Mutating a minibinder against a Bacillaceae DUF2922 protein

The target was a DUF2922 domain-containing protein from Bacillaceae.

Target sequence: MKTLTMQFLNESQKAVSLSIESPKDTLDAAAITAAMNALIASDVFTSSGGALVARKGAQIVERNVTEFTI

Starting minibinder: MRIFRDRRGRVRVRLTDADGRSVTFTITGDSPLERARNARAFFRRERRRAKTPAARARLIRRYVRIFLALQEPPPQ

Backbone model:
């Protein structure tokens, strides 16, 4: 399972993140940057410290679990 | 639009546009308290910005398009 986390700064300079599951395998930094800029420009996400104003970072984490019965 | 908590307390938002395409994302923060505050703020802003059915539909469609550019495409 892969999860994309997009991290932003709000008007109070505090971090706020949005995460989605199953990101495209072909994403590159440019595509992620464009989506984050679109989210900022849409001015729809807000926080206790205000609207999202800047990108902080982004990461994709893949988690795989193998369970054993013992 | 649905805003809900899963069993682990993660605040999730599910958006479905008029064509039935849906995306789900998680609102996070630096701490559990900040995550709760962000979810409340997001809920209030949505209610203020999308007061008519048409405005709500336009807002949801914009969001779905942004997130679909990042996720595996839904089946046609």
């Amino acid at each position: 399972m892969k999860t994309l986390t997009m991290q932003f700064l709000n008007e109070s300079q505090k971090a706020v993140s949005l995460s989605i599951e199953s990101p495209k395998d072909t994403l590159d930094a440019a595509a992620i940057t464009a989506a984050m800029n679109a989210l900022i420009a849409s001015d729809v996400f807000t926080s206790s410290g205000g609207a999202l104003v800047a990108r902080k970072g982004a990461q994709i984490v893949e988690r795989n679990v193998t369970e054993f019965t013992i | 639009m649905r805003i809900f908590r899963d069993r682990r307390g993660r605040v999730r938002v599910r958006l479905t546009d008029a064509d039935g395409r849906s995306v789900t994302f998680t609102i996070t923060g630096d701490s559990p308290l900040e995550r709760a505050r962000n979810a409340r703020a997001f809920f209030r802003r949505e209610r203020r910005r999308a007061k008519t059915p048409a405005a709500r539909a336009r807002l949801i469609r914009r969001y779905v398009r942004i997130f679909l550019a990042l996720q595996e495409p839904p089946p046609q």

All structures and changes in binding described here came from computational prediction, and none was measured in the laboratory.

The first trial put arginine in place of Gln71, in the loop after the binder's second helix, and the predicted effect was neutral. Glutamine had rested against target Ile20 and hydrogen-bonded to the backbone of target Glu21, whereas arginine only grazed the target from Ile20 to Lys24. Those glutamine contacts seemed dispensable, and the starting design remained the running best.

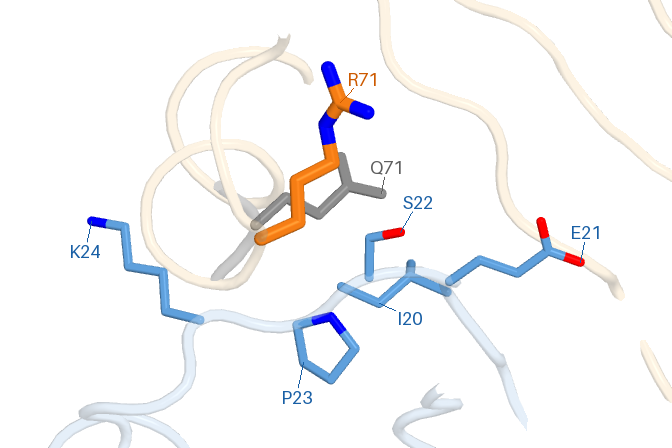
Arginine (orange) in place of binder Gln71 (gray), with target residues Ile20 to Lys24 in blue. These views use one predicted model apiece and draw its polar contacts as dashes; a bond that most other predictions lack is treated as absent in the text.

Trial 2, with histidine in place of Arg62 in the binder's second helix, ranked about the same and was not kept. Arginine had only brushed target Ser42, and histidine made similarly faint contact with target Ala38 and Ser42, so there was probably little to lose or gain.

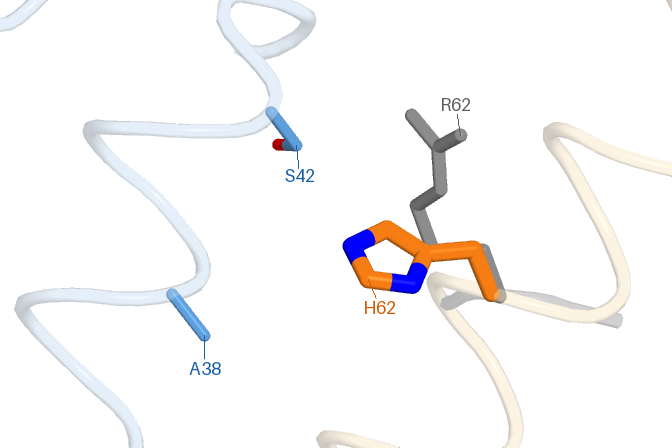
Histidine in place of binder Arg62, near target Ala38 and Ser42.

In trial 3, leucine in place of Phe67 on the same helix made no appreciable difference to the calculation. The ring had reached target Ile20, Leu39 and Phe45, of which the smaller leucine kept only Leu39. A new hydrogen bond from binder Asn38 to target Ser48 may have offset the loss. Phenylalanine stayed.

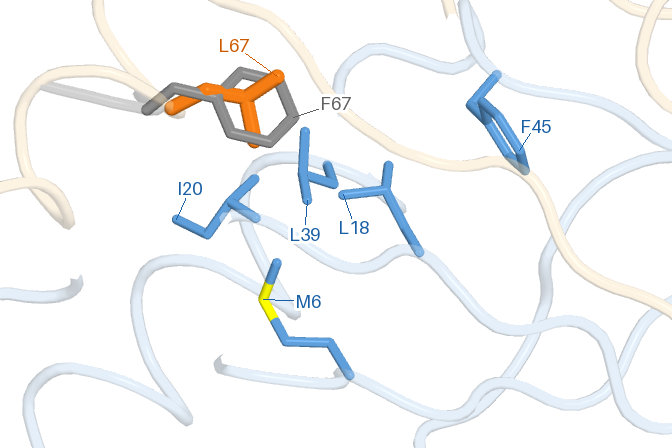
Leucine in place of binder Phe67, among target Met6, Leu18, Ile20, Leu39 and Phe45.

Trial 4 introduced isoleucine in place of Tyr63, also in the binder's second helix, and the predicted effect was positive. Both side chains lay against target Val44 and Phe45, but binder Phe42 now reached that valine too. A compact, wholly nonpolar residue may have let its neighbors settle more closely around this hydrophobic patch. The design became the running best.

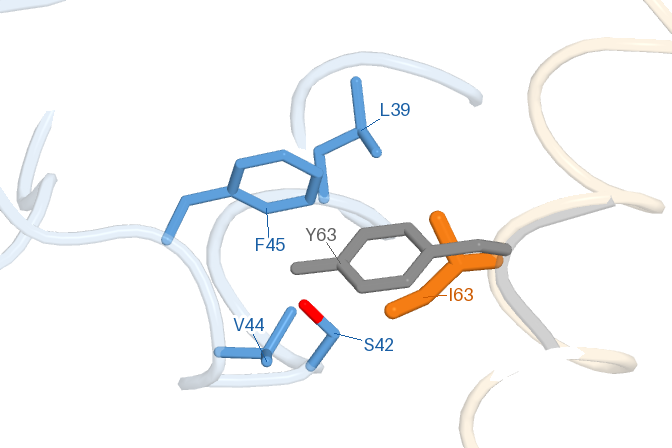
Isoleucine in place of binder Tyr63, beside target Leu39, Ser42, Val44 and Phe45.

With arginine in place of Leu70, at the end of the binder's second helix, trial 5 ranked worse and was dropped. Leucine had filled a pocket formed by target Leu4, Met6, Ile20, Leu27 and Ala35, while its backbone hydrogen-bonded to that of target Lys24. Arginine found no stable contact and the binder shifted, probably because burying a charge among nonpolar side chains is costly.

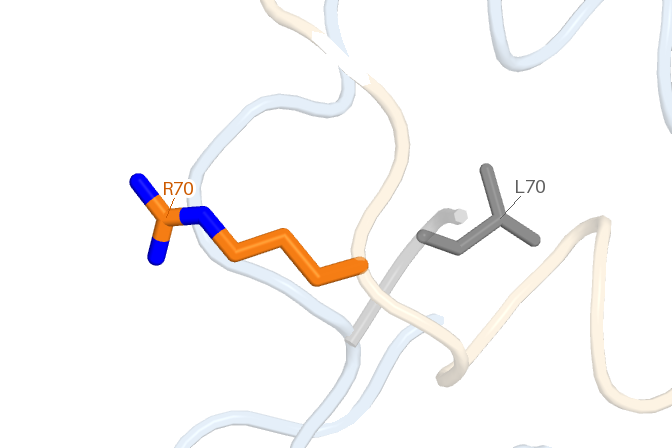
Arginine in place of binder Leu70, with the earlier binder superimposed on the new pose.

Trial 6 tested isoleucine in place of Arg49 in the binder's first helix, and the calculation was indifferent. A hydrogen bond to the backbone of target Ser42 gave way to packing against target Asp43 and Val44. The exchange appeared roughly even, and arginine was retained.

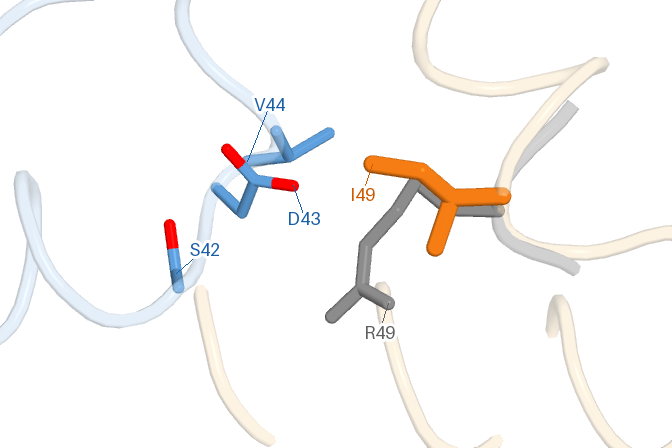
Isoleucine in place of binder Arg49, next to target Ser42, Asp43 and Val44.

Trial 7 paired leucine in place of Phe25, on the binder's third strand, with histidine in place of Arg37, on its first helix. The ranking hardly moved, and neither mutation was kept. Phenylalanine had leaned on target Leu18 and Phe45, while leucine only skimmed the surface. Histidine preserved arginine's contact with target Ser48. Binder Phe67 also reached target Met6, perhaps compensating for the missing ring.

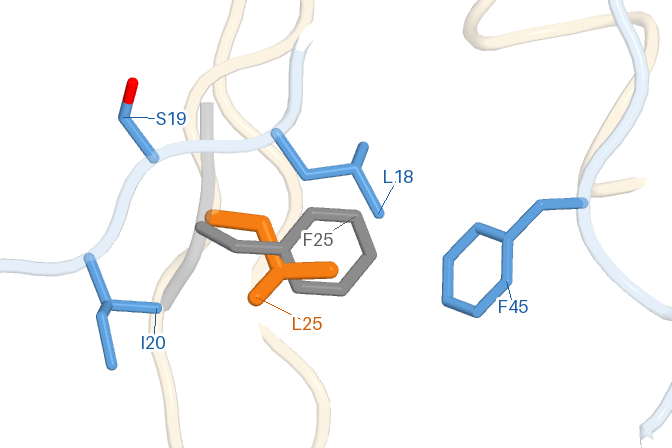
Leucine in place of binder Phe25, with target Leu18, Ser19, Ile20 and Phe45.

Threonine in place of Arg62 and tyrosine in place of Leu70, both in the binder's second helix, were strongly disfavored by the calculation in trial 8 and were discarded. The binder could not be placed reliably, so its new contacts were unknown. Given the old arginine's marginal contact, a bulky, polar-tipped ring in leucine's pocket was the likelier problem, although neither mutation was tested alone.

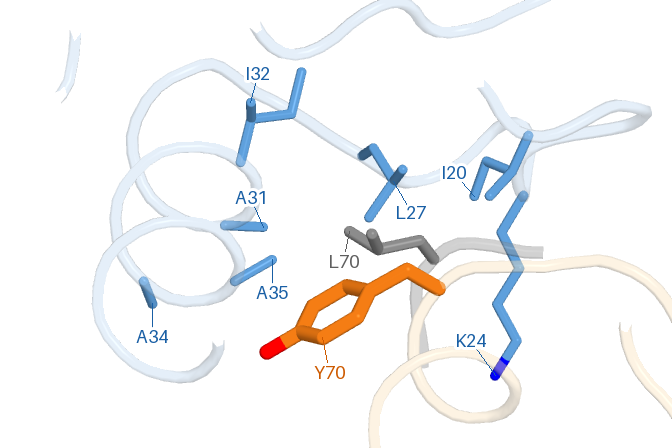
Tyrosine in place of binder Leu70, with target residues including Ile20, Lys24, Leu27 and Ala35.

Trial 9 put histidine in place of Arg35 in the binder's first helix and ranked far better. Arginine had made no lasting contact, whereas histidine nestled against target Val16, Phe45, Thr46 and Ser47. In the nearby binder loop, Asp30 gained a hydrogen bond to target Asn10, packing against target Lys14 and a backbone hydrogen bond with target Ala15. The compact ring plausibly fitted where a long, charged chain could not, bringing that loop closer. Despite losses elsewhere, including a salt bridge from binder Arg10 to target Glu21, this became the running best.

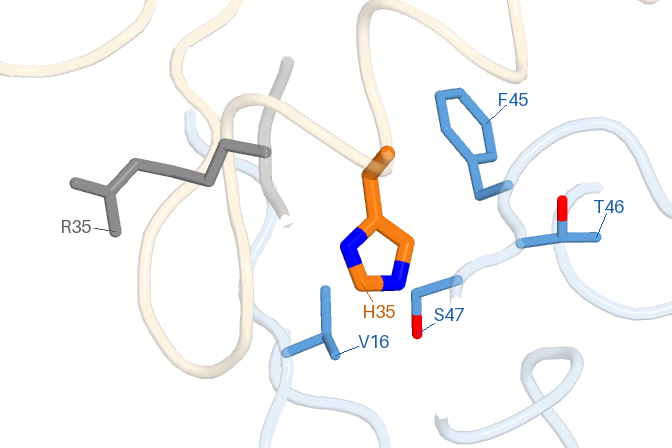
Histidine in place of binder Arg35, beside target Val16, Phe45, Thr46 and Ser47, with the earlier binder superimposed on the new pose.

In trial 10, the binder received glutamine in place of Ala39, on the first helix, and arginine in place of Leu70. The predicted effect was strongly negative, and the pair was dropped. Glutamine hydrogen-bonded to the backbone of target Val44, which alanine had scarcely reached, but arginine again failed to occupy the hydrophobic pocket. The binder shifted and its Asp30 lost the recently gained contacts.

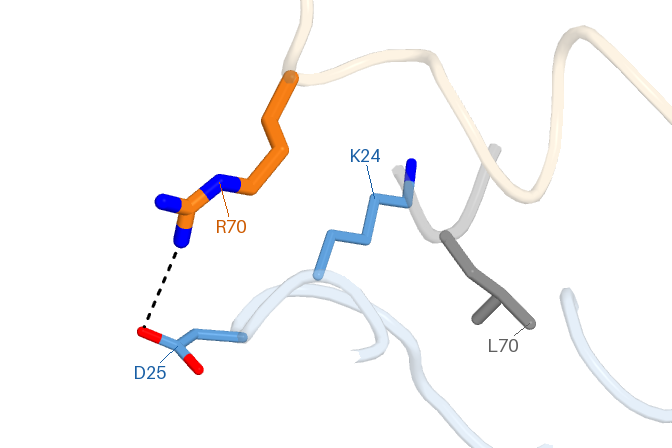
Arginine in place of binder Leu70, near target Lys24 and Asp25, with the earlier binder superimposed on the new pose.

Trial 11 combined tyrosine in place of Thr28, on the binder's third strand, with phenylalanine in place of Leu70, and it ranked far worse. Tyrosine kept the backbone pairing with target Ser17 and added packing there and on target Ser19. Phenylalanine stayed at the pocket but lost target Leu4 and Leu27 while gaining target Leu39. Binder Asp30 also let go of target Asn10 and Lys14. Either larger side chain could have disturbed the fit, and neither was kept.

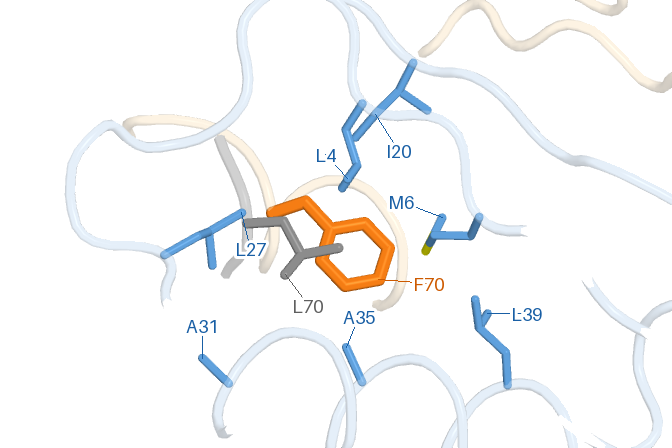
Phenylalanine in place of binder Leu70, among target Leu4, Met6, Ile20, Leu27, Ala31, Ala35 and Leu39.

Trial 12 used lysine in place of Glu34, on the binder's first helix, and methionine in place of Phe67. The calculation disfavored the pair, leaving the running best unchanged. Lysine still touched target Ser47 but lost glutamate's packing and hydrogen bond with target Ser48. Methionine matched the ring's contacts with target Met6, Ile20 and Leu39, so suspicion fell more on the lysine, without proof.

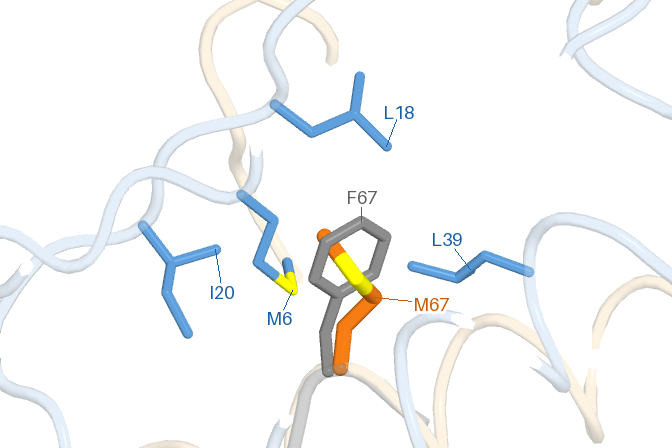
Methionine in place of binder Phe67, with target Met6, Leu18, Ile20 and Leu39.

Methionine in place of Gln71, in the binder's terminal loop, had a neutral predicted effect in trial 13 and was not adopted. It maintained the contact with target Ile20 but lacked the hydrogen bond to the backbone of target Glu21. As with arginine earlier, that bond seemed to matter little.

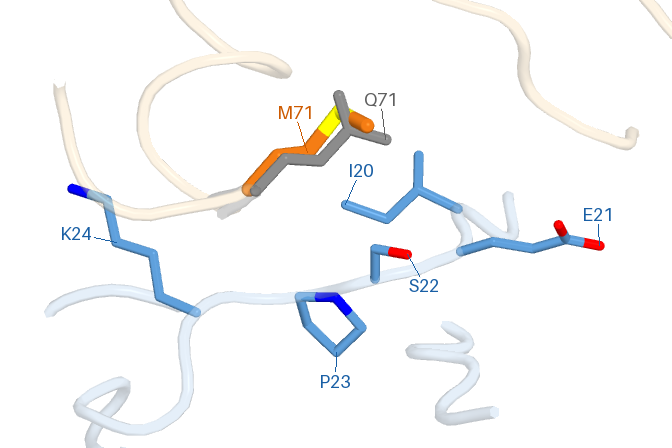
Methionine in place of binder Gln71, alongside target Ile20 to Lys24.

Trial 14 put glutamate in place of Ile27 and asparagine in place of Thr28 on the binder's third strand, with alanine in place of His35 and glutamine in place of Asn38 on its first helix. It ranked far worse and was set aside. Glutamate gave up isoleucine's hydrophobic packing against target Leu18, while asparagine kept the backbone pairing with target Ser17 and added a hydrogen bond to target Ser19. Alanine held none of histidine's contacts, and glutamine traded hydrogen bonds with target Thr46 for packing against target Ser47. Binder Asp30 disengaged too, so several losses may have added up.

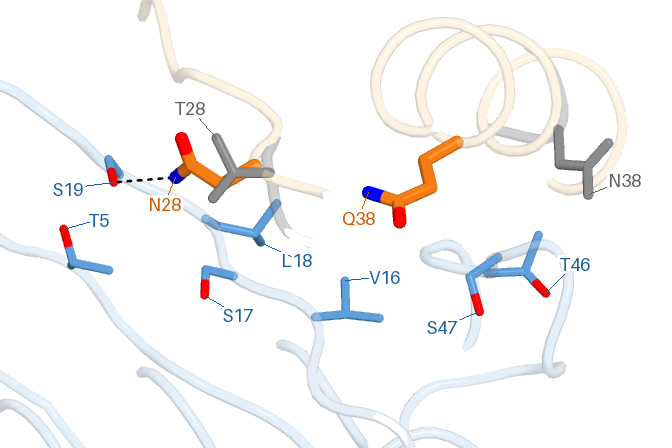
Asparagine in place of binder Thr28 and glutamine in place of binder Asn38, near target Val16 to Ser19, Thr46 and Ser47.

In trial 15, the binder carried glutamate in place of Arg21, arginine in place of His35, histidine in place of Phe42 and arginine in place of Gln71. The set was strongly disfavored by the calculation and was not kept. Position 21, on the third strand, had no stable contact either way, and the new histidine on the first helix exchanged target Val44 for target Phe45 and Thr46. Arginine at 71 again made only glancing contact. At 35, arginine lost the ring's packing, and binder Asp30 lost its hydrogen bonds. This reversal of trial 9 was probably a major cause.

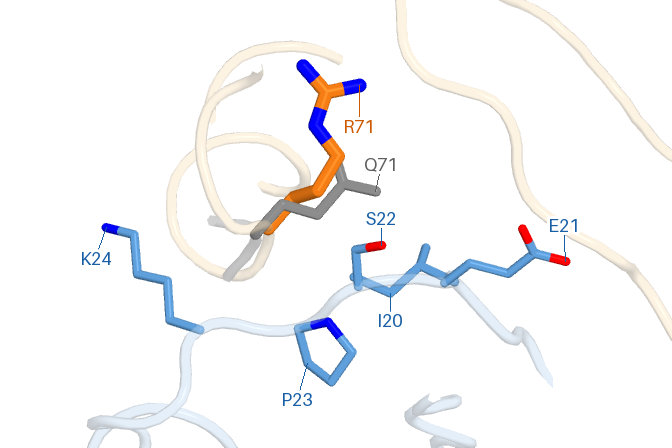
Arginine in place of binder Gln71, beside target Ile20 to Lys24.

Trial 16 gave the binder valine in place of Arg21, leucine in place of Ala39, tyrosine in place of Phe42 and arginine in place of Glu72. The predicted effect was positive, and all four entered the running best. Position 21 stayed off the interface. Leucine pressed against target Val44, which alanine had only brushed, and tyrosine preserved phenylalanine's contact with that valine. In the terminal loop, arginine kept the backbone hydrogen bond with target Ser22. It gave up glutamate's contacts with target Lys24 and Asp25 but also removed a negative charge from beside that aspartate. Fuller packing and less repulsion were both plausible contributors.

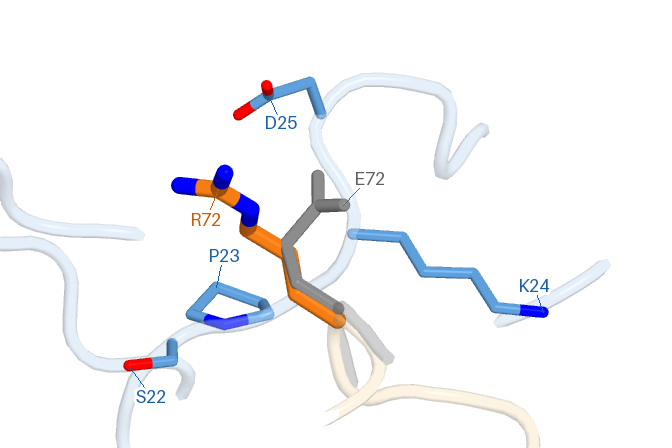
Arginine in place of binder Glu72, with target Ser22, Pro23, Lys24 and Asp25.

For trial 17, the binder mutations were glutamate in place of Arg12, alanine in place of Ile27, glycine in place of Ala69 and methionine in place of Arg72. Together they ranked far worse and were discarded. The second strand lost the salt bridge from position 12 to target Glu21, and alanine at 27 hardly reached target Leu18. Glycine and methionine retained backbone hydrogen bonds to target Lys24 and Ser22, respectively, though glycine may have loosened the second helix. No single cause could be isolated.

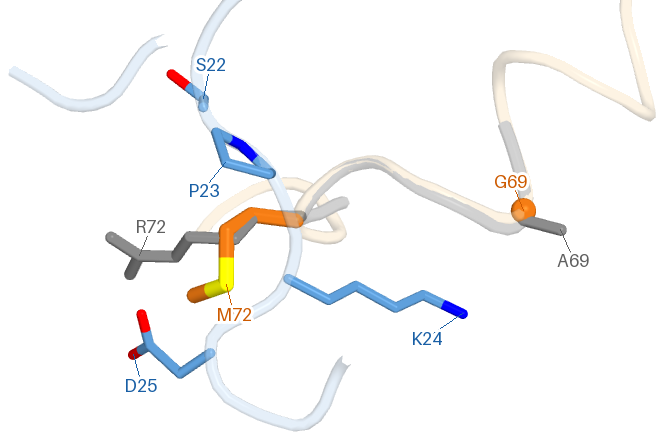
Methionine in place of binder Arg72 and glycine in place of binder Ala69, near target Ser22 to Asp25.

Proline in place of Leu59 and serine in place of Leu68, both in the binder's second helix, were favored by the calculation in trial 18 and joined the running best. Before and after, position 59 had no stable target contact and position 68 only grazed target Lys24. Binder Arg62 settled against target Ser42, while binder Phe67 lost target Met6. These small changes did not explain the result.

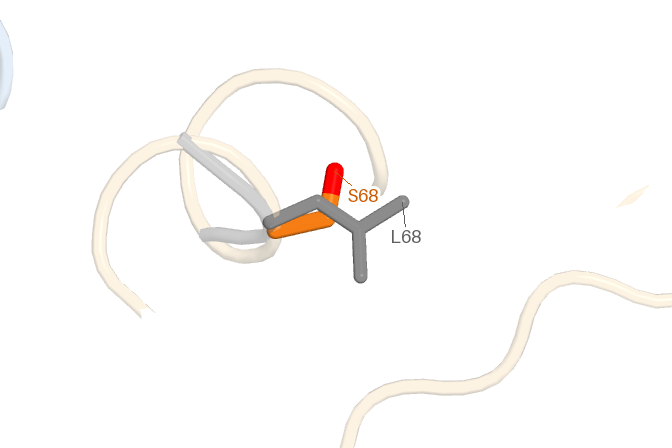
Serine in place of binder Leu68, with no target residue near enough to show.

Trial 19 tested glutamine in place of Glu34 and methionine in place of His35 on the binder's first helix. It ranked level with the running best and was not adopted. Glutamine lost glutamate's hydrogen bonds to target Ser48. Methionine covered target Val16, Thr46 and Ser47 as histidine had, adding target Phe45 but losing the hydrogen bond to the threonine's backbone. New bonds from binder Asp30 to target Ser47 and Gly49 may have balanced the losses.

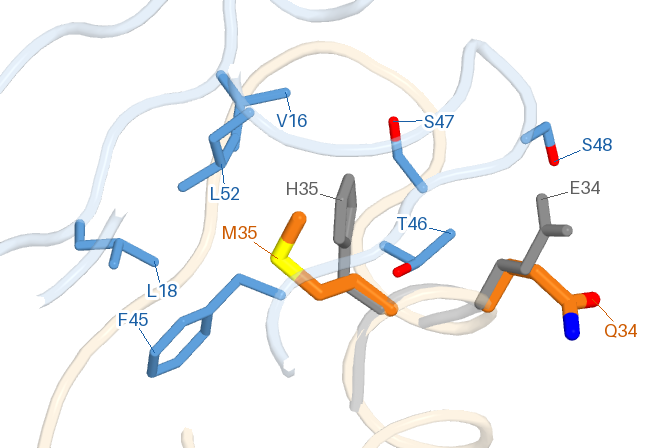
Methionine in place of binder His35 and glutamine in place of binder Glu34, near target Val16 and Phe45 to Ser48.

The best design overall came from trial 18. It ranked far better than the start, and its interface was predicted with confidence. The new binder residues it carried were Val21, His35, Leu39, Tyr42, Pro59, Ile63, Ser68 and Arg72.

Final sequence: MRIFRDRRGRVRVRLTDADGVSVTFTITGDSPLEHARNLRAYFRRERRRAKTPAARARPIRRIVRIFSALQRPPPQ

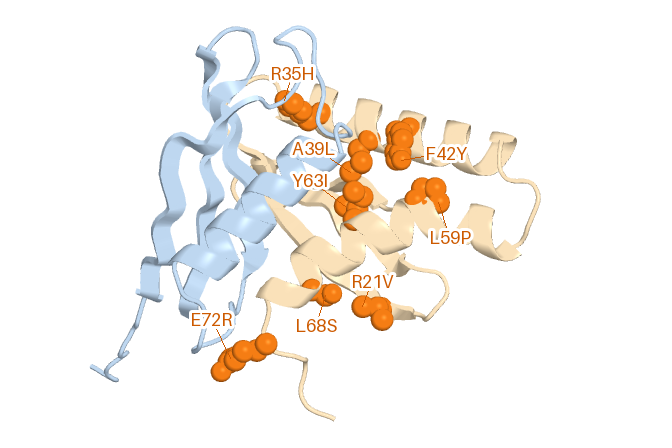
The whole final complex, with the target in pale blue, the binder in pale orange and side chains that differ from the start as orange spheres.

Against this target, the predictions favored leucine at binder position 70, seated in the pocket of target Leu4, Met6, Ile20, Leu27 and Ala35. They also favored a side chain at binder position 35 that could lie between target Val16 and the loop around target Thr46. Histidine did so, as did methionine in a paired mutation. Designs that ranked better covered target Val44 with isoleucine at binder position 63 and, as part of a group of mutations, leucine at 39 beside an aromatic ring at 42. Binder Phe25, Ile27, Ile66 and Phe67 extended the hydrophobic surface.

The favored designs surrounded this packing with polar contacts. The backbone of binder residues 26 and 28 paired with target Ser19 and Ser17, and that of binder residues 69 to 72 held the target loop at Ser22 and Lys24. Binder Asp30 engaged target Asn10, Lys14 and Ala15, while binder Glu34 and Asn38 hydrogen-bonded to target Ser48 and Thr46. Binder positions 49, 62, 67 and 71 tolerated the single mutations tried.

The predictions argued most directly against arginine at binder positions 70 and 35. Less certainly, because the evidence came from combined mutations, they discouraged aromatic rings at 70, alanine at 35, small or charged residues at 27, lysine at 34, and acidic residues facing target Glu21 or Asp25.